The target was a bacterial DUF5659 domain-containing protein. Its site was a largely helical surface, with aromatic and aliphatic side chains set among polar ones, bordered by loops and a strand.

Target sequence: MERAKEFTTSDLYLTSAISILLKIKPDFIVKNNRTLFVFQVSNDLYQAMSDFNSGVAINAYDFSQMIKRMRSEMITRRDMKNNNGRH

The binder was a 116-residue nanobody that began as: QVQLVESGGGLVQPGGRLRLSCAASGFSISKAAIQWYRQSPGTERELVAAIVIAYDFIDYGDSVKGRFTISRDNAKTTVYLEMNSLKPEDTATYYCSALLLKQAYWGRGTQVTVSS

The two are predicted to dock like this:
């Protein structure tokens, strides 16, 4: 049984585009006080990455909302890892 | 028009080495995902290697990991597949593919035969 291969990135915009294009959510890991986004590798992932970099059309409102969501997740996950109080 | 032209295939003995080239035109390879596939008669195409150049992301099929290396030369708009420690089961037609803008483009393929 082989484990699925993973792609890890710190790129908020790429992550947001992949999430929209593939209708999926990334996993999150925190390393060196930074949140990283993790996706399982697939041909769909390669296509989504290339499509975004080549200028595929994405609904502007959807993209802006996804960026806000991913940024919020990034901060929340980092803060949870640091076990700091929230104020 | 997007074009992909493979070259560098041929006959080689087991344990040998080959370098395949995929010359690309009609698009910027820096914007694409470039893949190498192979296919033997009676089988489905198998992903051999992939590179998403903009993100320096490289992936290999399990059967070739450690033996094959994908690379690129942006100035020549060419992607390479360096194949080492070749085995008879590597015998196949090797195809270059480019993914961009919800499309997949394919070359005509180049034959690699590993035989004594």
């Amino acid at each position: 049984m082989e484990r699925a291969k993973e792609f890890t990135t710190s790129d908020l915009y790429l992550t947001s585009a992949i999430s929209i294009l593939l209708k999926i959510k990334p996993d999150f890991i925190v390393k060196n006080n930074r949140t990283l986004f993790v996706f399982q590798v697939s041909n769909d992932l390669y296509q989504a990455m290339s499509d975004f970099n080549s200028g595929v059309a994405i609904n502007a409102y959807d993209f802006s909302q996804m960026i806000k969501r991913m940024r919020s997740e990034m901060i929340t996950r980092r803060d949870m890892k640091n076990n700091n109080g929230r104020h | 028009q997007v074009q992909l032209v493979e070259s560098g295939g041929g006959l080689v003995q087991p344990g040998g080495r080959l370098r395949l080239s995929c010359a690309a035109s009609g698009f910027s390879i820096s914007k694409a995902a470039i893949q190498w596939y192979r296919q033997s008669p009676g089988t489905e195409r198998e992903l051999v290697a992939a590179i998403v150049i903009a993100y320096d992301f490289i992936d290999y099929g399990d059967s070739v990991k450690g033996r094959f290396t994908i690379s690129r030369d942006n100035a020549k708009t060419t992607v390479y597949l360096e194949m080492n420690s070749l085995k008879p089961e590597d015998t196949a037609t090797y195809y270059c593919s480019a993914l961009l803008l919800k499309q997949a483009y394919w070359g005509r393929g180049t034959q690699v035969t590993v035989s004594s």

Structures and outcomes alike were computed, and nothing was measured. Numbering runs sequentially along each chain, without an antibody scheme.

Initially, the binder's CDR2 covered target Phe7, Leu14, Val41, Tyr46 and Met49, while CDR1 and CDR3 made backbone hydrogen bonds along target Gln47 to Ser54. Each mutant was built on and compared with the best design so far, the template, and its edits were dropped unless it did better.

The Leu99Tyr, Leu100Asn and Gln103Tyr mutant was predicted to grip the target far less tightly. Binder Leu99 had rested against target Tyr46 and Gln47, with a backbone hydrogen bond to Ser50. The mutant could not be placed reliably, so crowding by the larger Tyr99 was only one possible cause.

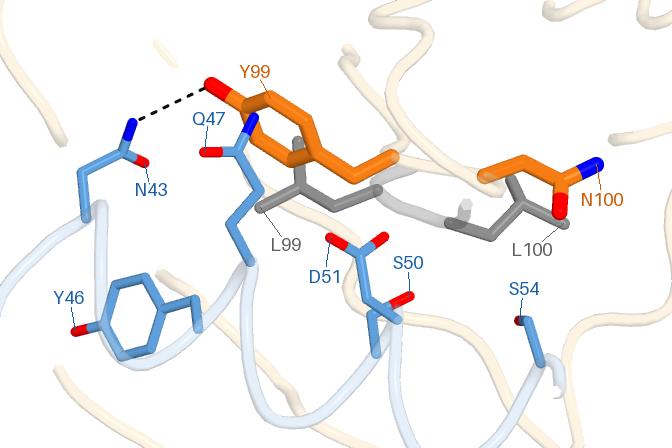
Leu99Tyr and Leu100Asn near target Tyr46, Gln47 and Ser50, with old side chains gray, new ones orange and target residues blue. Each close-up shows one of several predicted models, with close polar atoms joined by dashes; the discussion ignores those that don't recur across predictions.

The computed effect of Asp59Asn, Leu99Ile and Lys102Leu was a reduction in binding. Binder Asp59 had formed a salt bridge with target Lys5, which a neutral amide cannot reproduce, and Lys102 had lain against target Val56. No dependable complex emerged to show which change mattered.

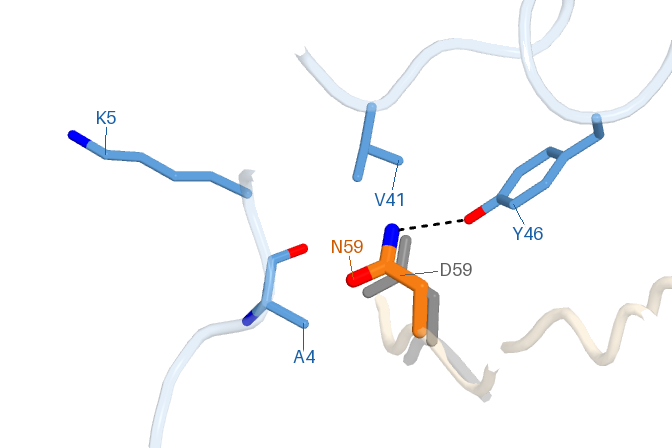
Asp59Asn beside target Lys5, Val41 and Tyr46.

As a result of Tyr55Arg and Leu101Ile, predicted affinity decreased. Binder Arg55 gained a salt bridge to target Asp11 and a hydrogen bond to Asn53, but gave up the tyrosine's contact with Met49. Binder Ile101 lacked the backbone bond to target Asp51, and CDR1 lost backbone bonds too. The new polar contacts apparently did not repay those losses.

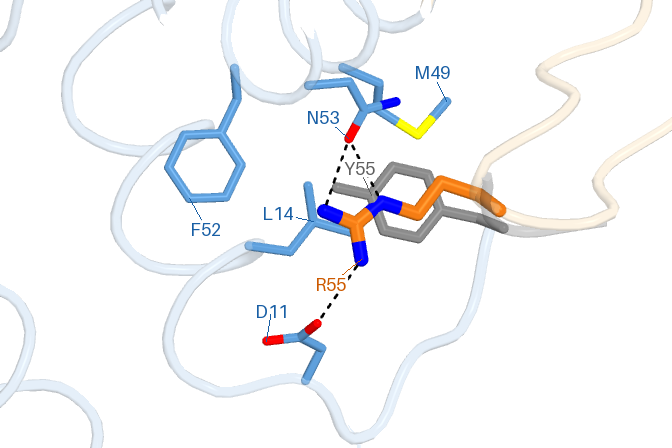
Tyr55Arg among target Asp11, Leu14, Met49 and Asn53.

The verdict on Ala32Val, Phe57Leu and Leu99Thr was reduced binding in the model. Binder Val32 reached target Ser50, and Leu57 traded target Val41 for Met49. Binder Thr99 kept target Gln47 but lost Tyr46 and the backbone bond to Ser50, suggesting that a short, polar side chain filled this spot poorly.

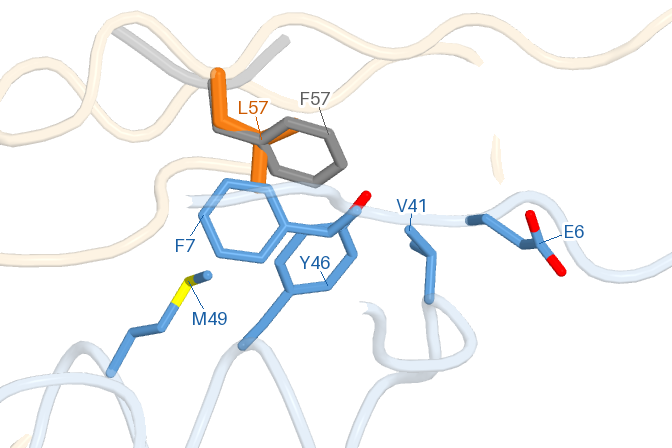
Phe57Leu facing target Phe7, Val41, Tyr46 and Met49.

With Phe57Tyr and Leu99His, predicted binding weakened sharply. Both edits put polar groups on side chains that had leaned against target Tyr46. Burying such groups without partners is costly, although there was no trustworthy pose in which to check that explanation.

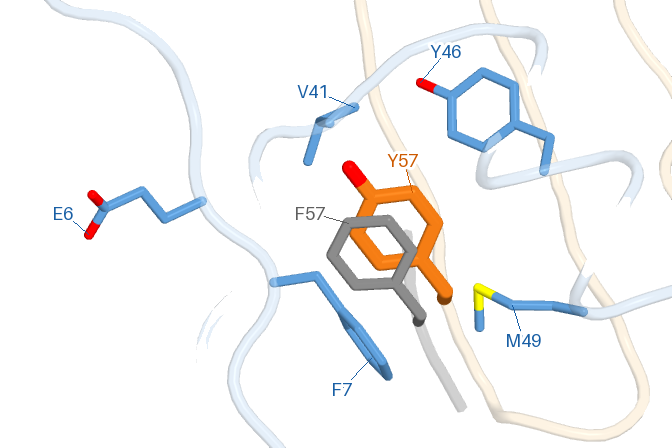
Phe57Tyr near target Phe7, Val41 and Tyr46.

The modelled affinity of the Tyr55Trp, Phe57Met and Leu100Val mutant came out about even with the template. Binder Trp55 spread across target Asp11, Leu14, Met49, Phe52 and Asn53, and Met57 added target Met49 to the phenylalanine's partners. Binder Val100 stayed peripheral. CDR1 lost backbone hydrogen bonds, which may have offset the broader packing.

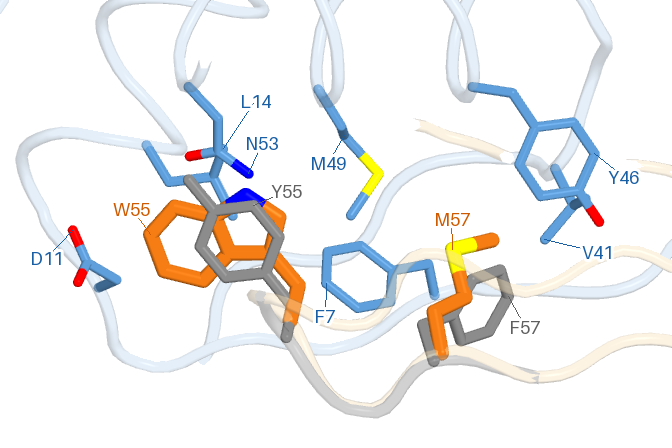
Tyr55Trp and Phe57Met over target Phe7, Leu14, Tyr46 and Met49.

The Ala54Asp, Leu101Arg and Gln103Arg form was expected to hold the target less tightly. Binder Asp54 gained a hydrogen bond to target Asn53, but Arg101 lost the leucine's packing against target Ser54 and Val56, and Arg103 lost the backbone bond to target Gln47. A loosened CDR3 seemed the likeliest cause.

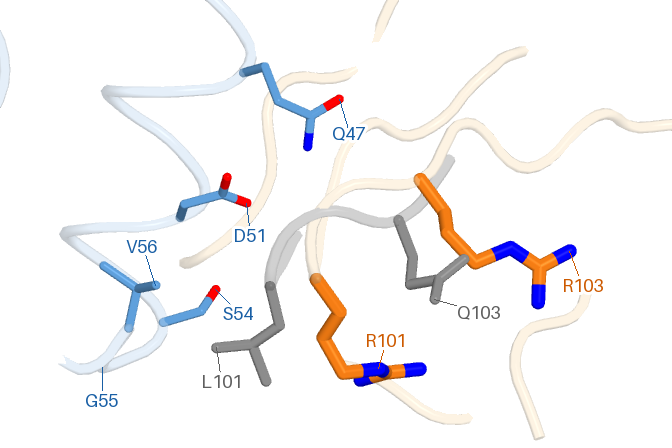
Leu101Arg and Gln103Arg beside target Gln47, Asp51, Ser54 and Val56.

The predicted effect of Phe57Tyr with Leu100Phe was roughly neutral. Binder Tyr57 retained target Phe7 and Tyr46 but not Val41, while Phe100 only grazed the helix. Since tyrosine was tolerated here, Leu99His became the stronger suspect in the earlier pairing.

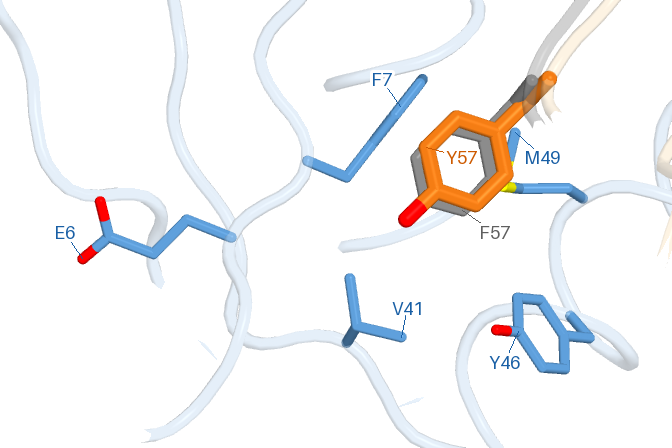
Phe57Tyr with target Phe7, Val41, Tyr46 and Met49.

As a result of Ala50Gly and Tyr55Glu, computed affinity increased, and this mutant became the template. Removing the methyl group at binder position 50 may have given target Tyr46 room, since that ring now met binder Gln35. Binder Glu55 still lay against target Leu14 and Met49 and added a hydrogen bond to Asn53, though its charge sat unfavorably near Asp11. Neither edit could be credited alone.

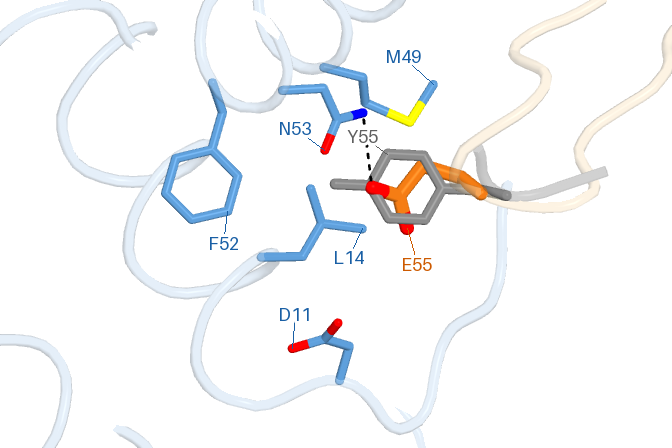
Tyr55Glu among target Asp11, Leu14, Met49 and Asn53.

The verdict on Leu100Phe, Leu101Tyr and Gln103Lys was improved predicted binding, and all three were carried forward. Binder Phe100 now settled against target Ser54. Binder Tyr101 covered target Ser54, Gly55 and Val56, its backbone bond moving from Asp51 to Ser54, while binder Lys103 hardly engaged. Flat rings plausibly suited this end of the helix well enough to outweigh the backbone bonds CDR1 lost.

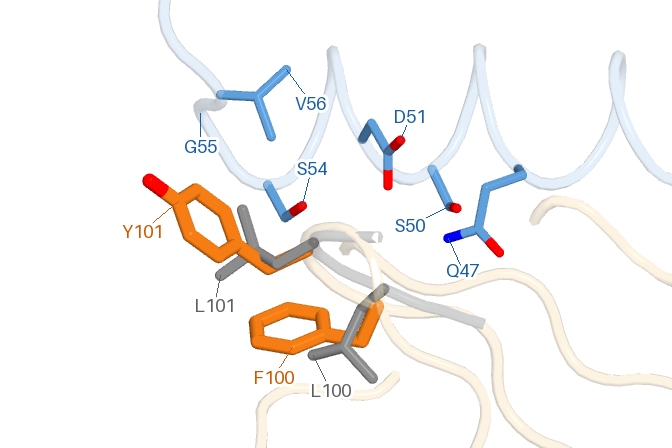
Leu101Tyr and Leu100Phe beside target Asp51, Ser54, Gly55 and Val56.

With Tyr101Leu, Lys102Leu and Lys103Arg, modelled binding weakened. Binder Leu101 still touched target Ser54 but lost the backbone bond to it, along with Gly55 and Val56. Binder Leu102 added contact with target Asp51, and Arg103 remained marginal. The missing ring offered the simplest explanation, though removing a positive charge near that aspartate could also have hurt.

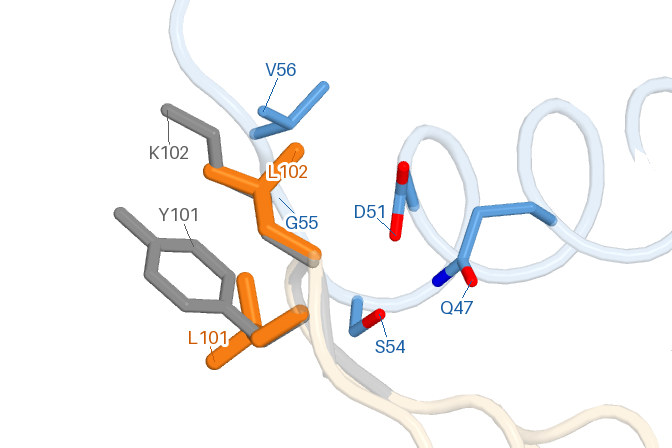
Tyr101Leu and Lys102Leu near target Asp51, Ser54, Gly55 and Val56.

The predicted affinity of the Ala33Leu, Gln35Phe and Lys102His mutant came out far behind. The binder shifted: its Leu33 met target Met49 instead of Tyr46, its Phe35 could not make the hydrogen bond to target Asn43, and its His102 had no lasting partner. Extra bulk near target Tyr46 probably displaced the nanobody.

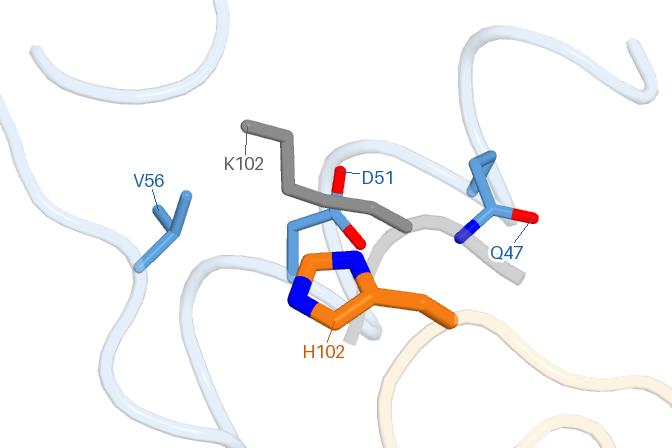
Lys102His with target Gln47, Asp51 and Val56.

The Ser28Asp, Asp56Gly and Phe57Met form was predicted to grip more tightly and became the template. Binder Met57 kept target Phe7, Val41 and Tyr46 and also reached Leu45 and Met49, as a flexible chain can on an uneven hydrophobic surface. Binder positions 28 and 56 made no persistent contact before or after. Because Met57 had appeared in a neutral mutant, the gain may have depended on context, perhaps a loop relaxed by binder Gly56.

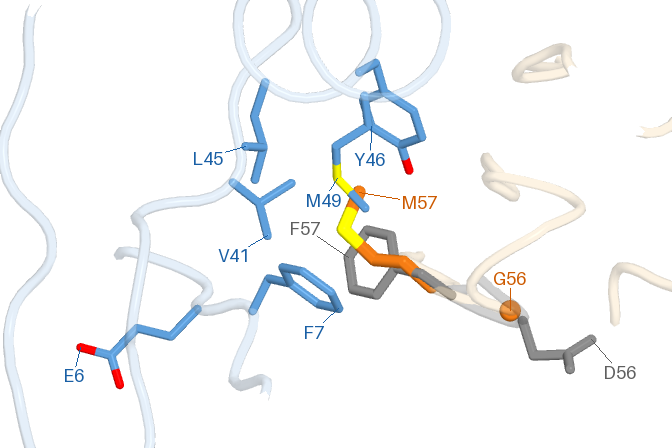
Phe57Met and Asp56Gly near target Phe7, Val41, Leu45, Tyr46 and Met49.

The computed effect of Ala33Gln, Ala54Ser and Tyr101Leu was a large reduction in binding. Binder Ala33 had just brushed target Tyr46 and Ser50, where glutamine might not fit, and the ring covering target Gly55 and Val56 was gone. Without a reliable pose, both explanations remained conjecture.

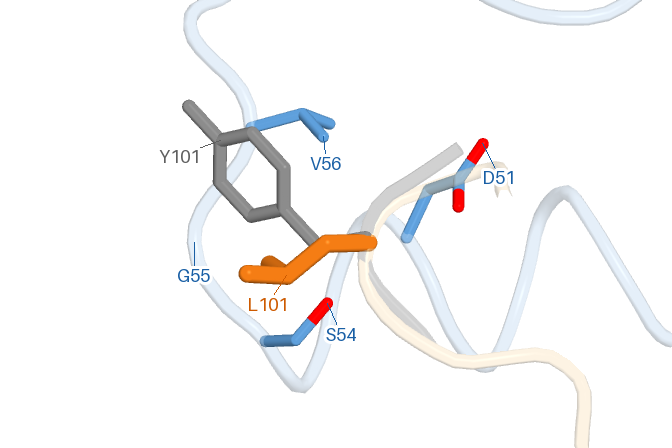
Tyr101Leu, overlaid on the template's pose, beside target Ser54, Gly55 and Val56.

As a result of Gly50Ala, Phe100Leu and Tyr101Leu, predicted affinity fell steeply. Binder Ala50 pressed against target Tyr46 in place of the glycine's backbone hydrogen bond, and binder Met57 lost target Leu45. In CDR3, Leu100 only skimmed the helix and Leu101 no longer covered target Gly55. These reversions seemed to weaken two parts of the interface at once.

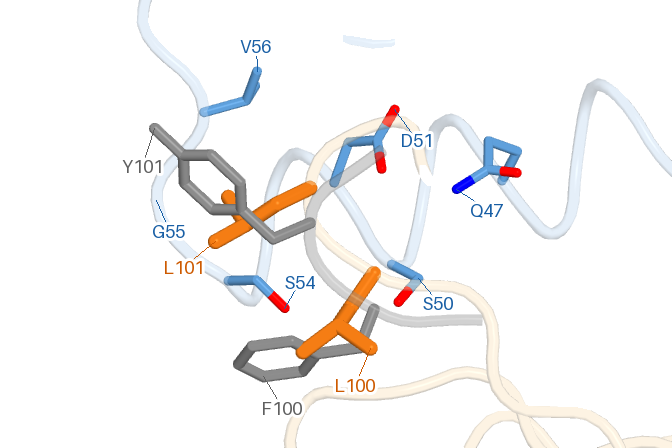
Tyr101Leu and Phe100Leu near target Asp51, Ser54, Gly55 and Val56.

The verdict on Gly50Thr, Glu55Gln and Leu99Ile was reduced modelled binding. Binder Gln55 kept the glutamate's contacts, which pointed toward the other edits. Binder Thr50 replaced the backbone bond to target Tyr46 with packing, and Met57 again lost target Leu45. Binder Ile99, branched closer to the backbone than leucine, no longer reached target Tyr46.

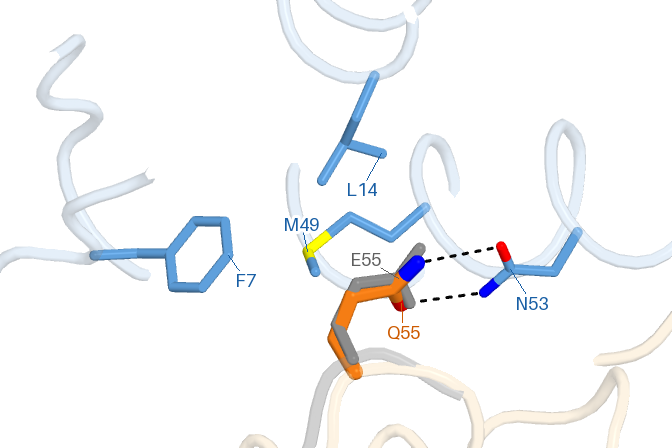
Glu55Gln beside target Leu14, Met49 and Asn53.

With Ala33Gly, Asp59Leu and Leu99Phe, binding was predicted to weaken greatly. Binder Asp59 had rested on target Val41, and Leu99 on target Tyr46 and Gln47. Phenylalanine may have been too bulky for the leucine's place, but the complex was too uncertain for contacts to explain the loss.

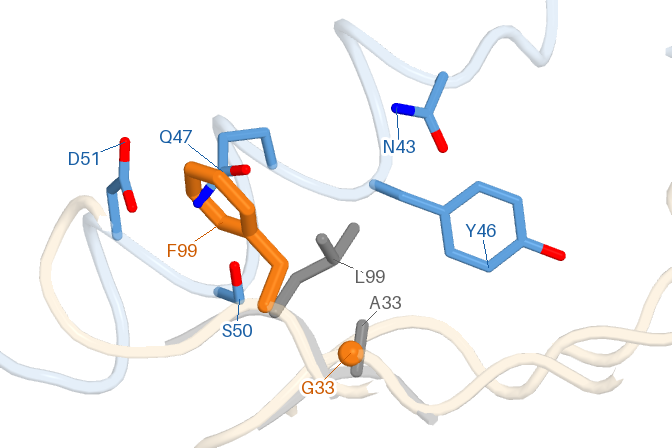
Leu99Phe and Ala33Gly, overlaid on the template's pose, near target Tyr46, Gln47 and Ser50.

The computed affinity of the Glu55Tyr, Met57Phe and Tyr101Leu mutant came out far behind the template. Binder Tyr55 lost the hydrogen bond to target Asn53, Phe57 missed target Leu45, and Leu101 kept only target Ser54. The bond between binder Gly50 and target Tyr46 also disappeared. CDR1 recovered backbone bonds, evidently without making up the difference.

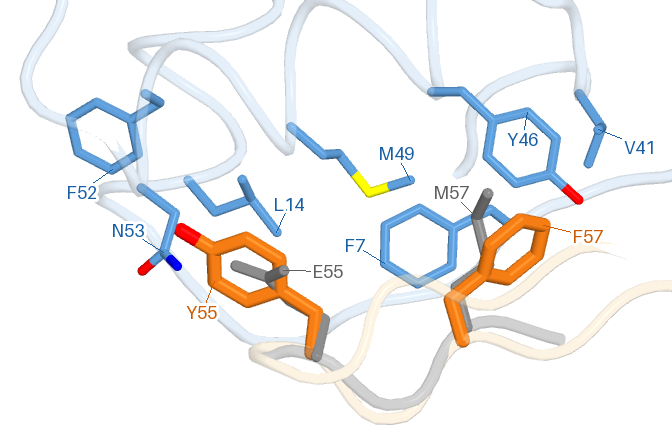
Met57Phe and Glu55Tyr over target Phe7, Leu14, Tyr46, Met49 and Asn53.

The Lys31Tyr, Ala54Pro and Phe100Leu form was expected to grip far less tightly. Binder Tyr31 and Pro54 both met target Asn53, but target Ser54 lost its packing with binder positions 31 and 100 and its backbone bond with binder Tyr101. Binder Gly50 lost its bond to target Tyr46 as well, suggesting that the disturbance spread across the site.

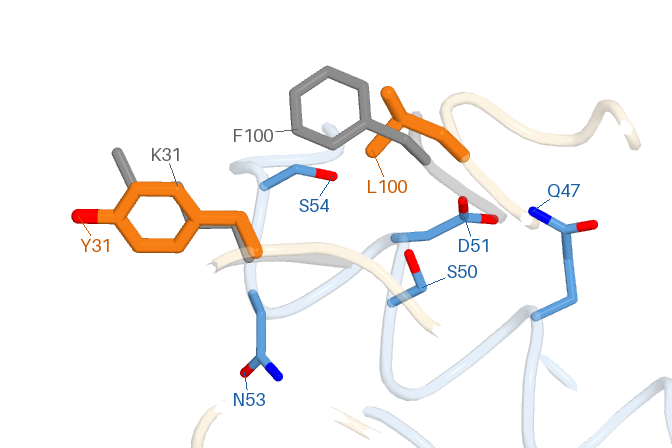
Lys31Tyr and Phe100Leu near target Ser50, Asn53 and Ser54.

The best design therefore carried Ser28Asp, Ala50Gly, Tyr55Glu, Asp56Gly, Phe57Met, Leu100Phe, Leu101Tyr and Gln103Lys. It was predicted to bind far better than the starting nanobody, with a confidently modelled interface.

Final sequence: QVQLVESGGGLVQPGGRLRLSCAASGFDISKAAIQWYRQSPGTERELVAGIVIAEGMIDYGDSVKGRFTISRDNAKTTVYLEMNSLKPEDTATYYCSALFYKKAYWGRGTQVTVSS

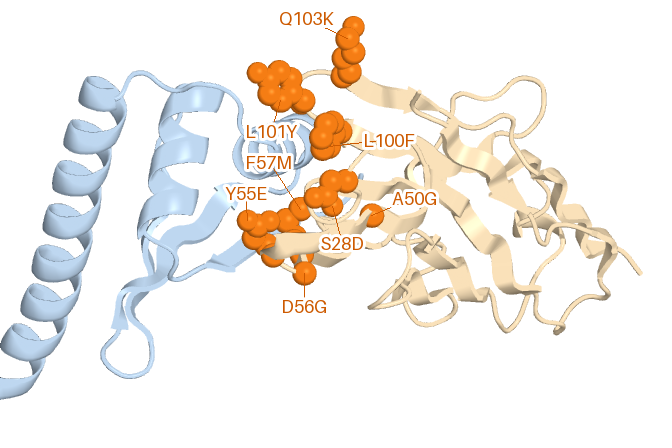
The final complex, with the target pale blue, the binder pale orange and side chains that differ from the start as orange spheres.

Overall, the predictions favored a binder that enclosed target Tyr46 without crowding it: glycine at binder position 50, leucine at 99, a small residue at 33, and Gln35 hydrogen bonding to target Asn43. They favored flexible, hydrophobic methionine at binder position 57 for the patch formed by target Phe7, Val41, Leu45 and Met49. At binder position 55, the preferred glutamate both lay along target Leu14 and Met49 and bonded to Asn53. Around target Ser54 to Val56, the preference was for aromatic rings at binder positions 100 and 101, flanked by the binder's Lys31 and Lys102.

The predictions went against mutants that replaced binder Leu99, enlarged positions 33 or 50, or returned Tyr101 to leucine, and an added salt bridge or hydrogen bond did not by itself ensure a gain. Since every mutant combined edits, these preferences were better supported as combinations than as rules for single residues.